# Changing a minibinder against a bacterial CBS domain-containing protein

The target was a bacterial CBS domain-containing protein.

Target sequence: MICPTCGHDNIPGVDECASCLASLSQEGFPTPTTGAHHIIMTDPISALDPPPPVCVSPETSLAGAISELRRHNVGALLVTDADGKLAGIFTERDVLYKVAGQAQDMAAIPVSQVMTPNPTALRADVPIAHALHLMALHGFRHIPIVDEDGRPQGITSFRGMVQFIGTNIVPAAAQ

Starting binder sequence: SEFRRASESASLRSILGQMLKLSLDFIEEYEEPKKELKKKGKKDKEFIREGDKLSREIEEDIEVIRKILN

Modelled complex:
């Protein structure tokens, strides 16, 4: 039996997952989190109210890009081409993996040399669950949101999803 | 009164479990560059501080997820 919480394959008939100790009972009373499941599975990404993206040009220096991450207190920037279309993403992960500890002139290197080009992006009308699926499948913390012309409209993040769920859980008994 | 289906609750626990697993993977992801930086003898406080900030943010996310699972 596959644990719905962690995916561990358990012996049929057990009442706790051997890996994460979650209950494997299929029967129960309604819980206060039922509404959150429905929202995650059916509501569009736009319901998360994702913030406007911070965008930079491909020629922006690494020093400038890192300064923008800090100034805006964001985990990712979008890189846009001359037509304003999404060309890349530059993240806090890129700073730690590709910049930290390098003997390089961060003022002289363009962000386009370090960024992830042509990142996976989503439209604002796809379900929240789809974004979570891509994060799980590919290890993304951020997914750009683009319009039909490929222009950035926002950025959705794992942290934003966690915050949304934590804020919007309402016990059924309280309502 | 009518009761909601238990399967909806189990499905939410599965989603939250995936989110918890992702958070734990993200913590390991950010710890690895810090270990490599220290091994090379580079003591760049700015980058180590950045990695610590990211780890704290992920730990906050884990705390939110665990509260909902309880």
């Amino acid at each position: 039996m596959i644990c719905p919480t962690c995916g561990h394959d358990n012996i049929p008939g057990v009442d706790e997952c051997a890996s994460c100790l979650a209950s494997l009972s299929q029967e129960g009373f309604p819980t206060p989190t039922t509404g959150a499941h429905h929202i995650i599975m059916t509501d569009p990404i736009s319901a998360l109210d994702p913030p406007p993206p911070v965008c930079v040009s491909p020629e922006t220096s690494l020093a400038g890009a890192i300064s923008e991450l800090r100034r805006h207190n964001v985990g990712a920037l979008l890189v846009t081409d001359a037509d304003g279309k999404l060309a890349g993403i530059f993240t806090e992960r890129d700073v730690l993996y590709k910049v930290a500890g390098q003997a390089q002139d961060m003022a002289a290197i363009p962000v386009s040399q370090v960024m992830t080009p042509n990142p996976t992006a989503l439209r604002a009308d796809v379900p929240i669950a789809h974004a979570l699926h891509l994060m799980a499948l590919h290890g993304f913390r951020h997914i750009p949101i683009v319009d039909e012309d490929g222009r950035p409209q926002g950025i959705t993040s794992f942290r934003g999803m966690v915050q949304f769920i934590g804020t919007n859980i309402v016990p059924a008994a309280a309502q | 009164s009518e009761f909601r289906r238990a399967s909806e609750s189990a499905s939410l626990r599965s989603i939250l479990g995936q989110m918890l697993k992702l958070s734990l993977d993200f913590i390991e992801e950010y710890e690895e560059p810090k270990k490599e930086l220290k091994k090379k003898g580079k003591k760049d406080k700015e980058f180590i501080r950045e990695g610590d900030k990211l780890s704290r943010e992920i730990e906050e996310d884990i705390e939110v997820i665990r509260k909902i699972l309880n």

All structures and effects on binding described here came from computation, not experiment.

## Step 1: E29L

Binder Glu29, in helix 1, formed a salt bridge with target Arg93 and lay against target Tyr97, with a backbone hydrogen bond to it. With leucine there, the design came out about level in the prediction, so the starting sequence remained the working design.

The binder shifted, and Leu29 kept the packing and the hydrogen bond but lost the salt bridge. That charge pair was probably contributing little.

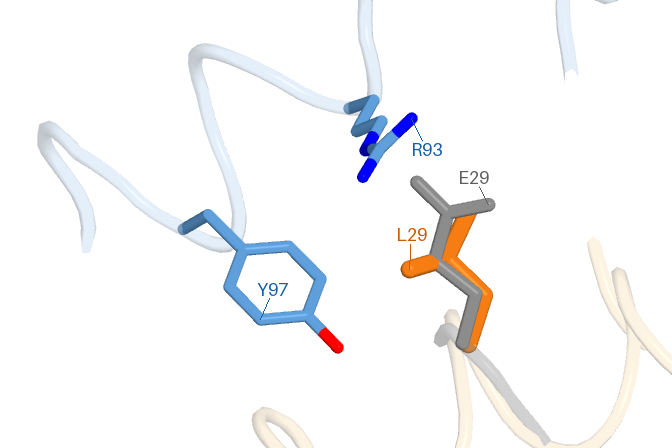
E29L beside target Arg93 and Tyr97, with the old side chain gray, the new one orange and target residues blue. Only one of the repeated predictions is pictured each time, with dashes for its possible hydrogen bonds; the text follows the consensus of the predictions, so the two can differ.

## Step 2: I15N

Binder Ile15, in helix 1, rested on target Ile40 and was changed to polar asparagine. The result was more likely to bind, by the model, and became the working design.

The binder settled into a new position, with Asn15 against target Leu132, His133 and Ala136 and hydrogen-bonded to His133. Binder Leu16 took over from Met19 on target Leu132, while binder Ser23 and Lys40 gained hydrogen bonds to target Arg141 and the Gly101 backbone, respectively. Binder Phe26 stopped packing against target Arg141, as did binder Glu29 against target Tyr97.

An amide can pair with histidine in a way isoleucine cannot, which may have favored this arrangement. With so much moving, the gain cannot be assigned to that bond alone.

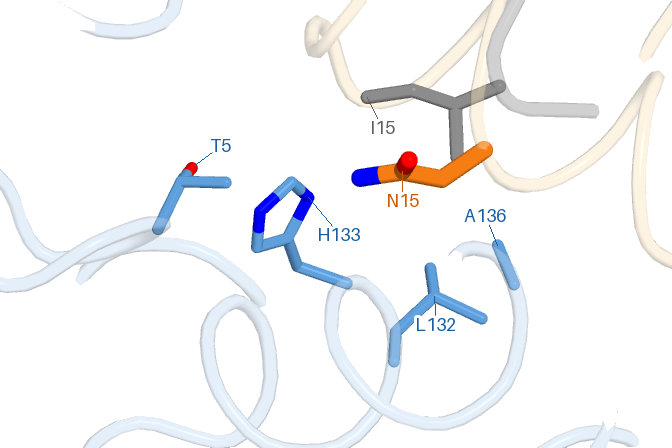
I15N with target Thr5, Leu132, His133 and Ala136, the old binder overlaid on the new pose.

## Step 3: E46L

In helix 2, binder Glu46 made a salt bridge with target Arg70. Leucine in its place was superior by the score, and the change joined I15N in the working design.

Leu46 nestled among target Ile66, Val95, Ala100 and Met106. These nonpolar side chains suit leucine, and covering them probably outweighed the lost charge pair. The binder also moved again. Its Tyr30 and Phe47 reached target Leu96, with Phe47 leaving target Val95, and its Leu37 left target Ala100. Binder Asp44 replaced Lys40 as the hydrogen-bond partner of the target's Gly101 backbone.

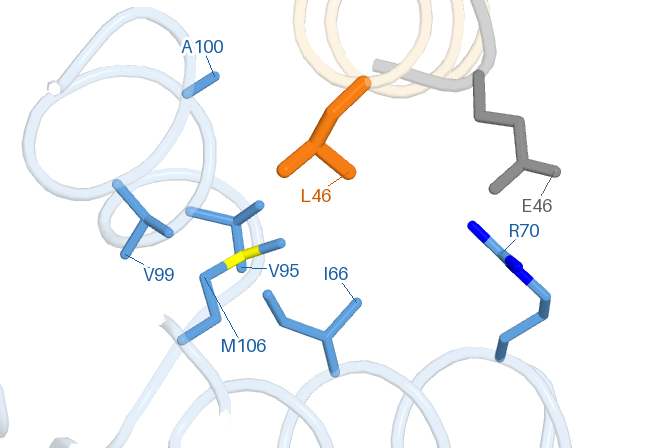
E46L among target Ile66, Arg70, Val95, Val99, Ala100 and Met106.

## Step 4: K43N

Lys43, in the binder's loop, had no lasting contact with the target. Swapping it for asparagine made no real difference to the prediction, and lysine stayed. Asn43 found no partner either, which probably explains why the lost charge did not matter.

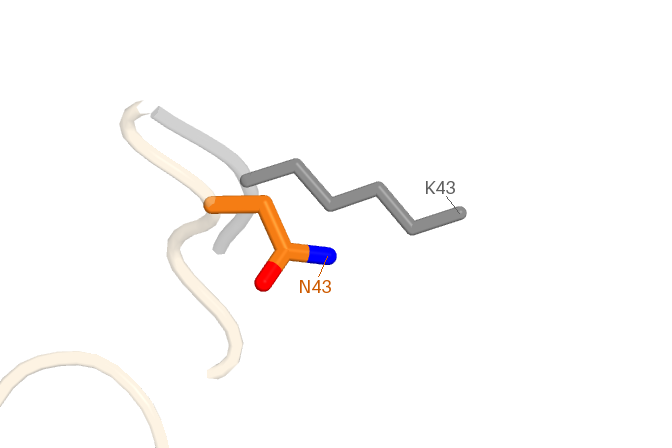
K43N, with no target residue near enough to draw.

## Step 5: M19V

Valine replaced binder Met19, a helix 1 residue lying against target Met135, Ala136 and Phe158. This design came out far behind in the prediction and was dropped.

Val19 touched the same residues, but binder Ser23 lost its hydrogen bond to target Arg141, and binder Asp61 came away from target Val162. Valine is shorter, branched near the backbone and less comfortable in a helix, so it may have filled the space poorly and disturbed other contacts. Having the same neighbors does not guarantee the same fit.

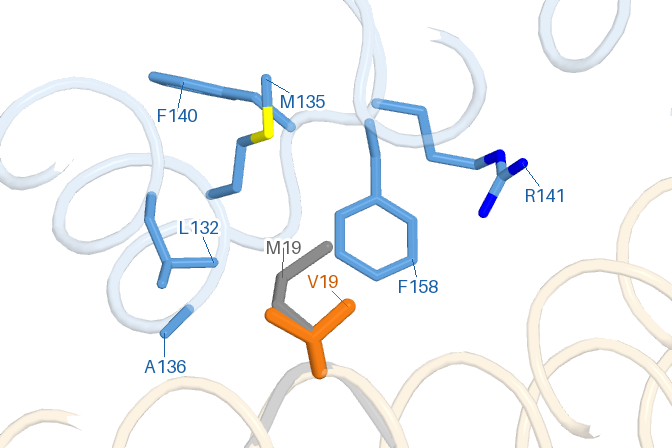
M19V with target Leu132, Met135, Ala136, Phe140, Arg141 and Phe158.

## Step 6: K67L

Binder Lys67, near the end of helix 2, had no consistent target partner. By the model, a leucine version was about as likely to bind as the working design, and it was not kept. Leu67 only grazed target Val170, presumably burying too little surface to help.

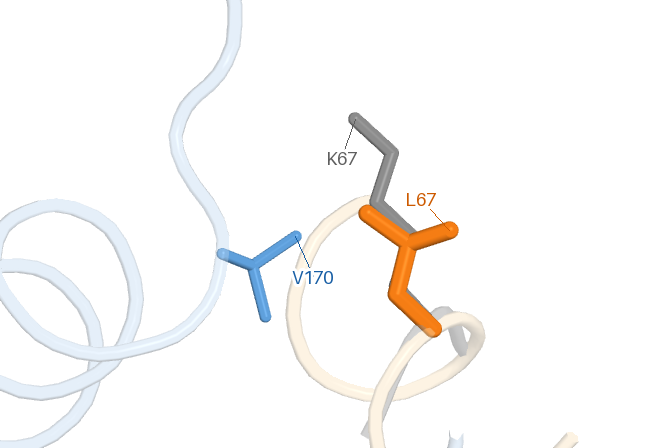
K67L near target Val170, the old binder overlaid on the new pose.

## Step 7: E8P

Binder Glu8, early in helix 1, leaned on target loop residues Glu27 and Gly28. Changing it to proline left the score essentially where it was, so glutamate remained.

Pro8 held no stable contact, and binder Leu46 lost touch with target Met106. Proline usually disrupts a helix, so the tolerance suggests that little depended on this stretch.

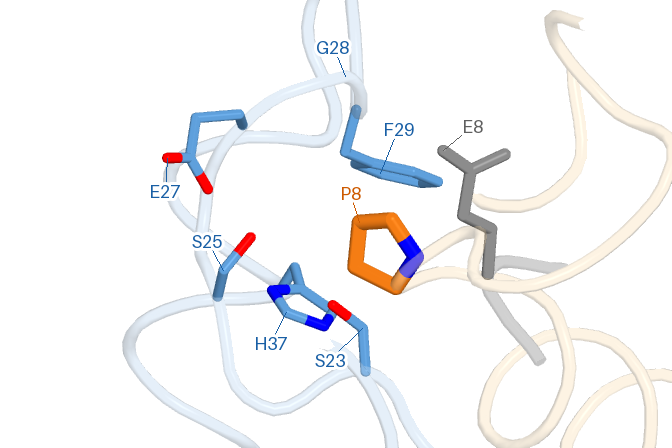
E8P with target Ser23, Ser25, Glu27, Gly28, Phe29 and His37.

## Step 8: E2F

At the tip of helix 1, binder Glu2 made no regular contact with the target and was changed to phenylalanine. The prediction was roughly a tie, and the working design stood. Phe2 did not engage the target either, so its ring apparently had nothing to cover.

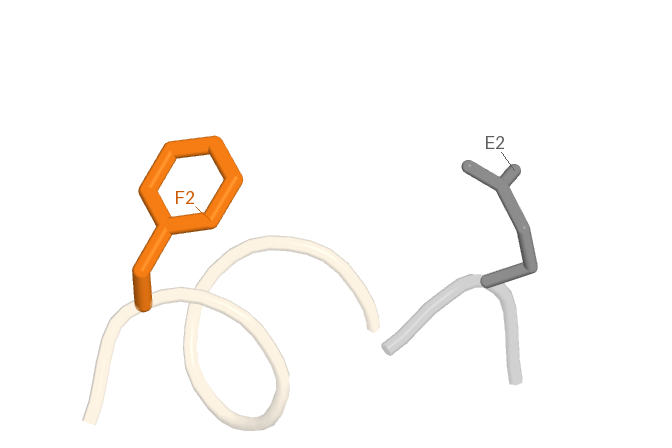
E2F, the old binder overlaid on the new pose, with no target residue close enough to show.

## Step 9: L22F

Binder Leu22, in helix 1, lightly brushed target Met135, Ala136 and Gly139. Phenylalanine was neither superior nor inferior by the score and was not adopted. The larger ring sat more fully against target Ala136 and Gly139, and the contacts do not explain why that brought no gain.

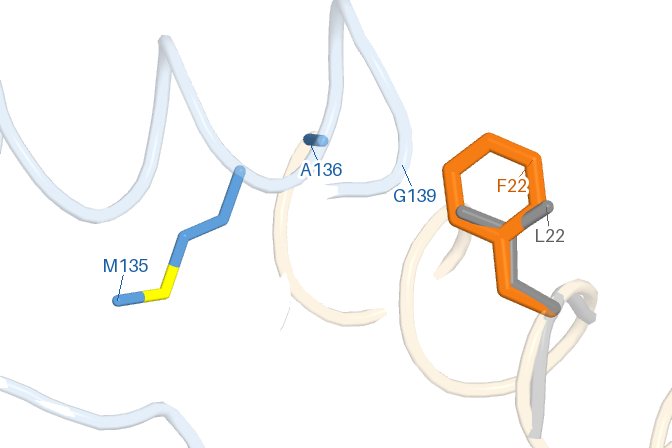
L22F beside target Met135, Ala136 and Gly139.

## Step 10: E8K

This change reversed the charge of binder Glu8, which lay against target Glu27 and Gly28. The model rated binding about equally likely, and Glu8 was retained.

Lys8 formed no persistent contact, even with acidic target Glu27 nearby. Binder Tyr30 and Leu46 also parted from target Leu96 and Met106, respectively, suggesting that those contacts were dispensable.

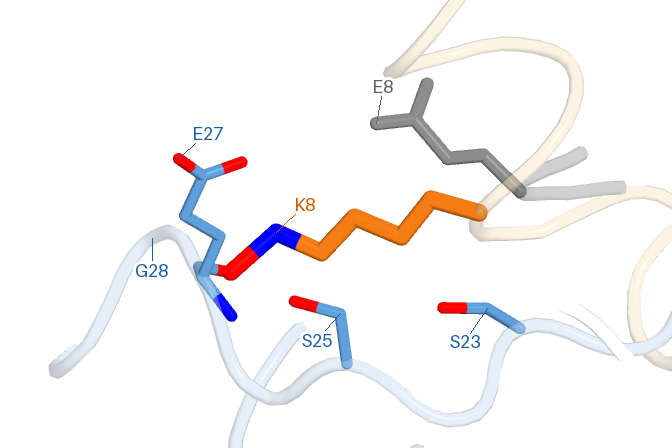
E8K with target Ser23, Ser25, Glu27 and Gly28.

## Step 11: R13T

Binder Arg13, a helix 1 residue without a settled target contact, became threonine. The two designs finished about even in the prediction, so the change was set aside. Although the binder shifted, Thr13 merely skimmed target Pro32, probably too lightly to count.

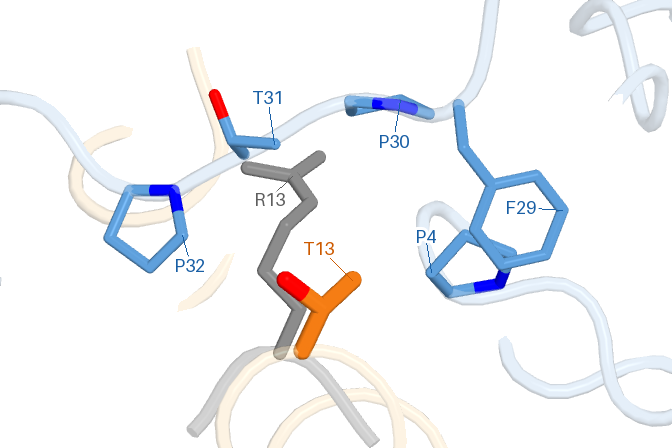
R13T with target Pro4, Phe29, Pro30, Thr31 and Pro32, the old binder overlaid on the new pose.

## Step 12: D44Y

Asp44, in the binder's loop, hydrogen-bonded to the backbone of target Gly101. With tyrosine there, the design was far less likely to bind, by the model, and aspartate stayed.

Tyr44 lost the bond and made only glancing contact with target Gly101. Nearby, binder Leu46 left target Ile66, Val95 and Ala100 and lay against Arg70. New contacts from binder Glu8 to target Ser23 and binder Leu37 to target Ala100 did not compensate. The small polar residue probably helped position the loop so that Leu46 could reach its hydrophobic patch.

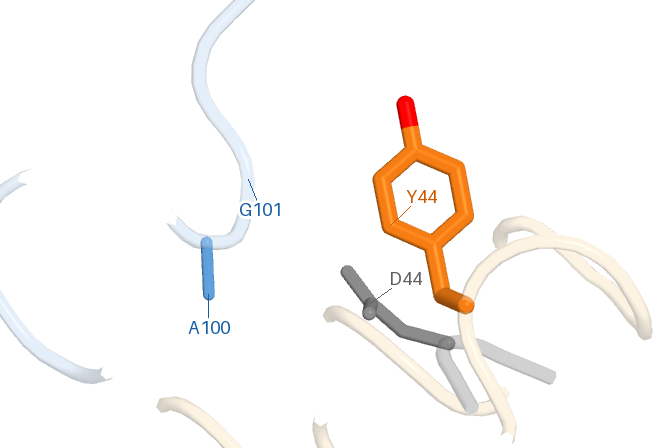
D44Y beside target Ala100 and Gly101.

## Step 13: E8S

Serine shortened the side chain at binder Glu8, the neighbor of target Glu27 and Gly28. The score hardly moved, and the working design was unchanged. Ser8 had only a faint contact with target Leu21. Together with proline and lysine, this suggested that position 8 added little to predicted binding.

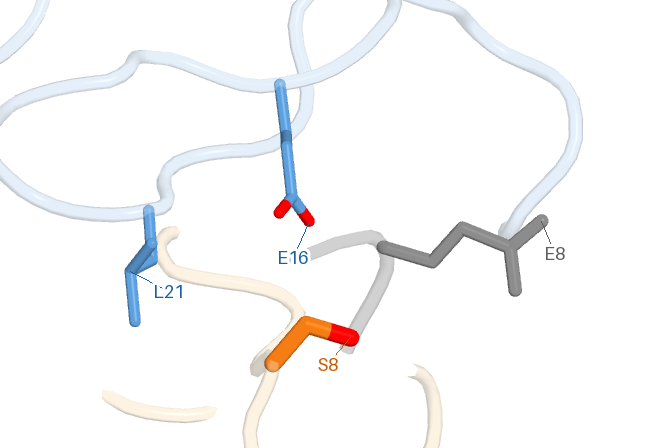
E8S with target Glu16 and Leu21, the old binder overlaid on the new pose.

## Step 14: E57Q

Binder Glu57, in helix 2, sat near the like-charged target Glu92 and met target Arg159 through packing and a backbone hydrogen bond. Neutral glutamine came out neither ahead nor behind in the prediction and was not carried forward.

Gln57 preserved the Arg159 contacts, and binder Lys53 gained a hydrogen bond to target Asn73. The repulsion may have been mild to begin with, given the positive side chains nearby.

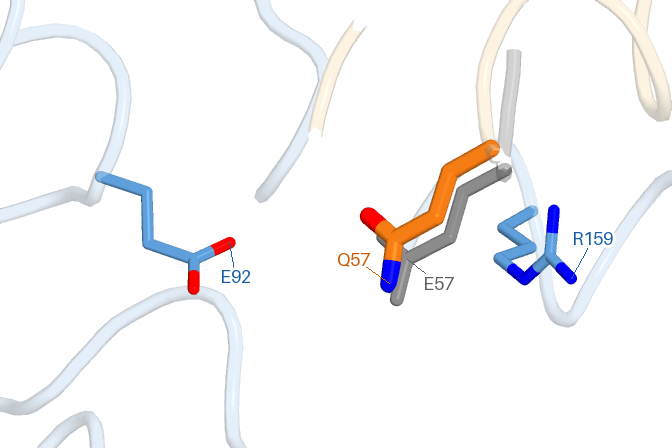
E57Q with target Glu92 and Arg159.

## Step 15: R13K

Lysine kept the positive charge of binder Arg13, which had no stable hold on the target. Binding was about as likely as before, by the model, and arginine remained. Lys13 was similarly unengaged, while binder Arg49 picked up a contact with target Arg70. As with threonine, position 13 seemed to matter little.

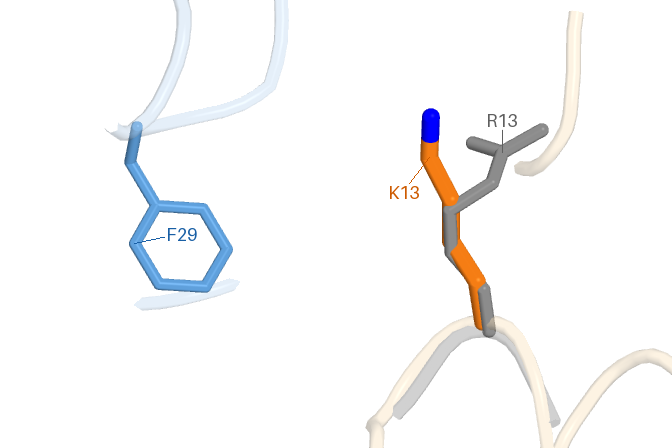
R13K near target Phe29.

## Step 16: S7D

Binder Ser7, in helix 1, just reached target Ser23 and was changed to aspartate. By the score, the result was on a par with the working design, which was retained. Asp7 only brushed target Leu21 and apparently found no partner for its charge.

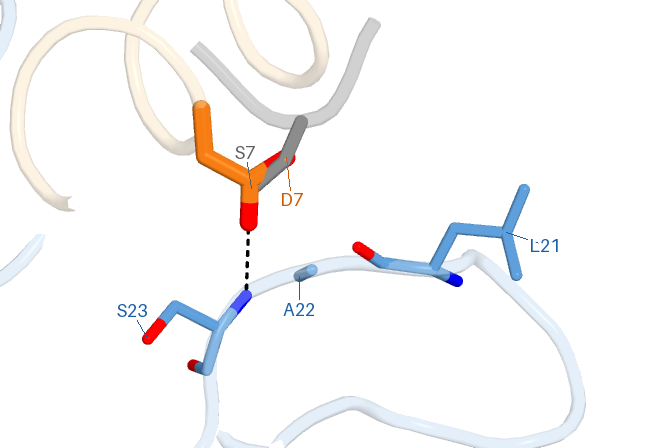
S7D with target Leu21, Ala22 and Ser23, the old binder overlaid on the new pose.

## The final design and what the predictions favor

The best design carried I15N and E46L. It came out far ahead of the start in the prediction, and its interface was modelled with confidence.

Final sequence: SEFRRASESASLRSNLGQMLKLSLDFIEEYEEPKKELKKKGKKDKLFIREGDKLSREIEEDIEVIRKILN

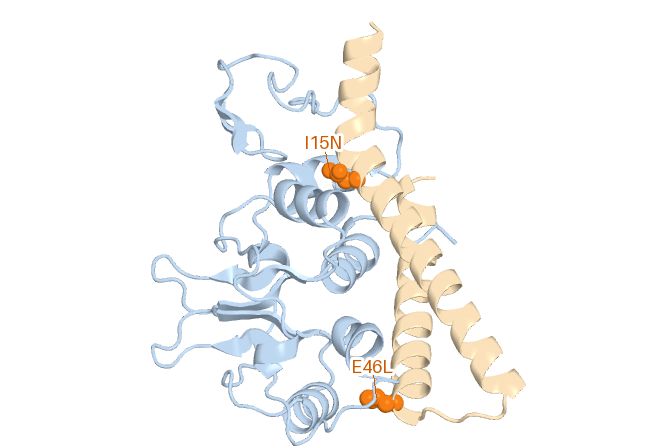
The final complex, with the target pale blue, the binder pale orange and the I15N and E46L side chains as orange spheres.

On binder helix 1, the predictions favored asparagine over isoleucine at position 15, against target Leu132, His133 and Ala136, although its hydrogen bond to His133 was not evident in the final model. They strongly favored long, flexible methionine over valine at position 19, against target Met135, Ala136 and Phe158.

Around the binder's loop, they favored hydrophobic leucine at position 46 for the target's Ile66, Val95 and Ala100 patch, supported by small, polar Asp44 at the target's Gly101 backbone. Binder Glu60 and Asp61 paired with target Arg159, and binder Val64, Ile65 and Ile68 covered target Val162, Phe158 and Ile165, but these positions were never varied.

Changes at binder positions 2, 7, 8, 13, 43 and 67, on or beyond the rim of the interface, brought no predicted gain. Neither did enlarging Leu22 or neutralizing Glu57. The changes to avoid, by the model, were a short branched side chain at position 19 and a bulky aromatic one at position 44.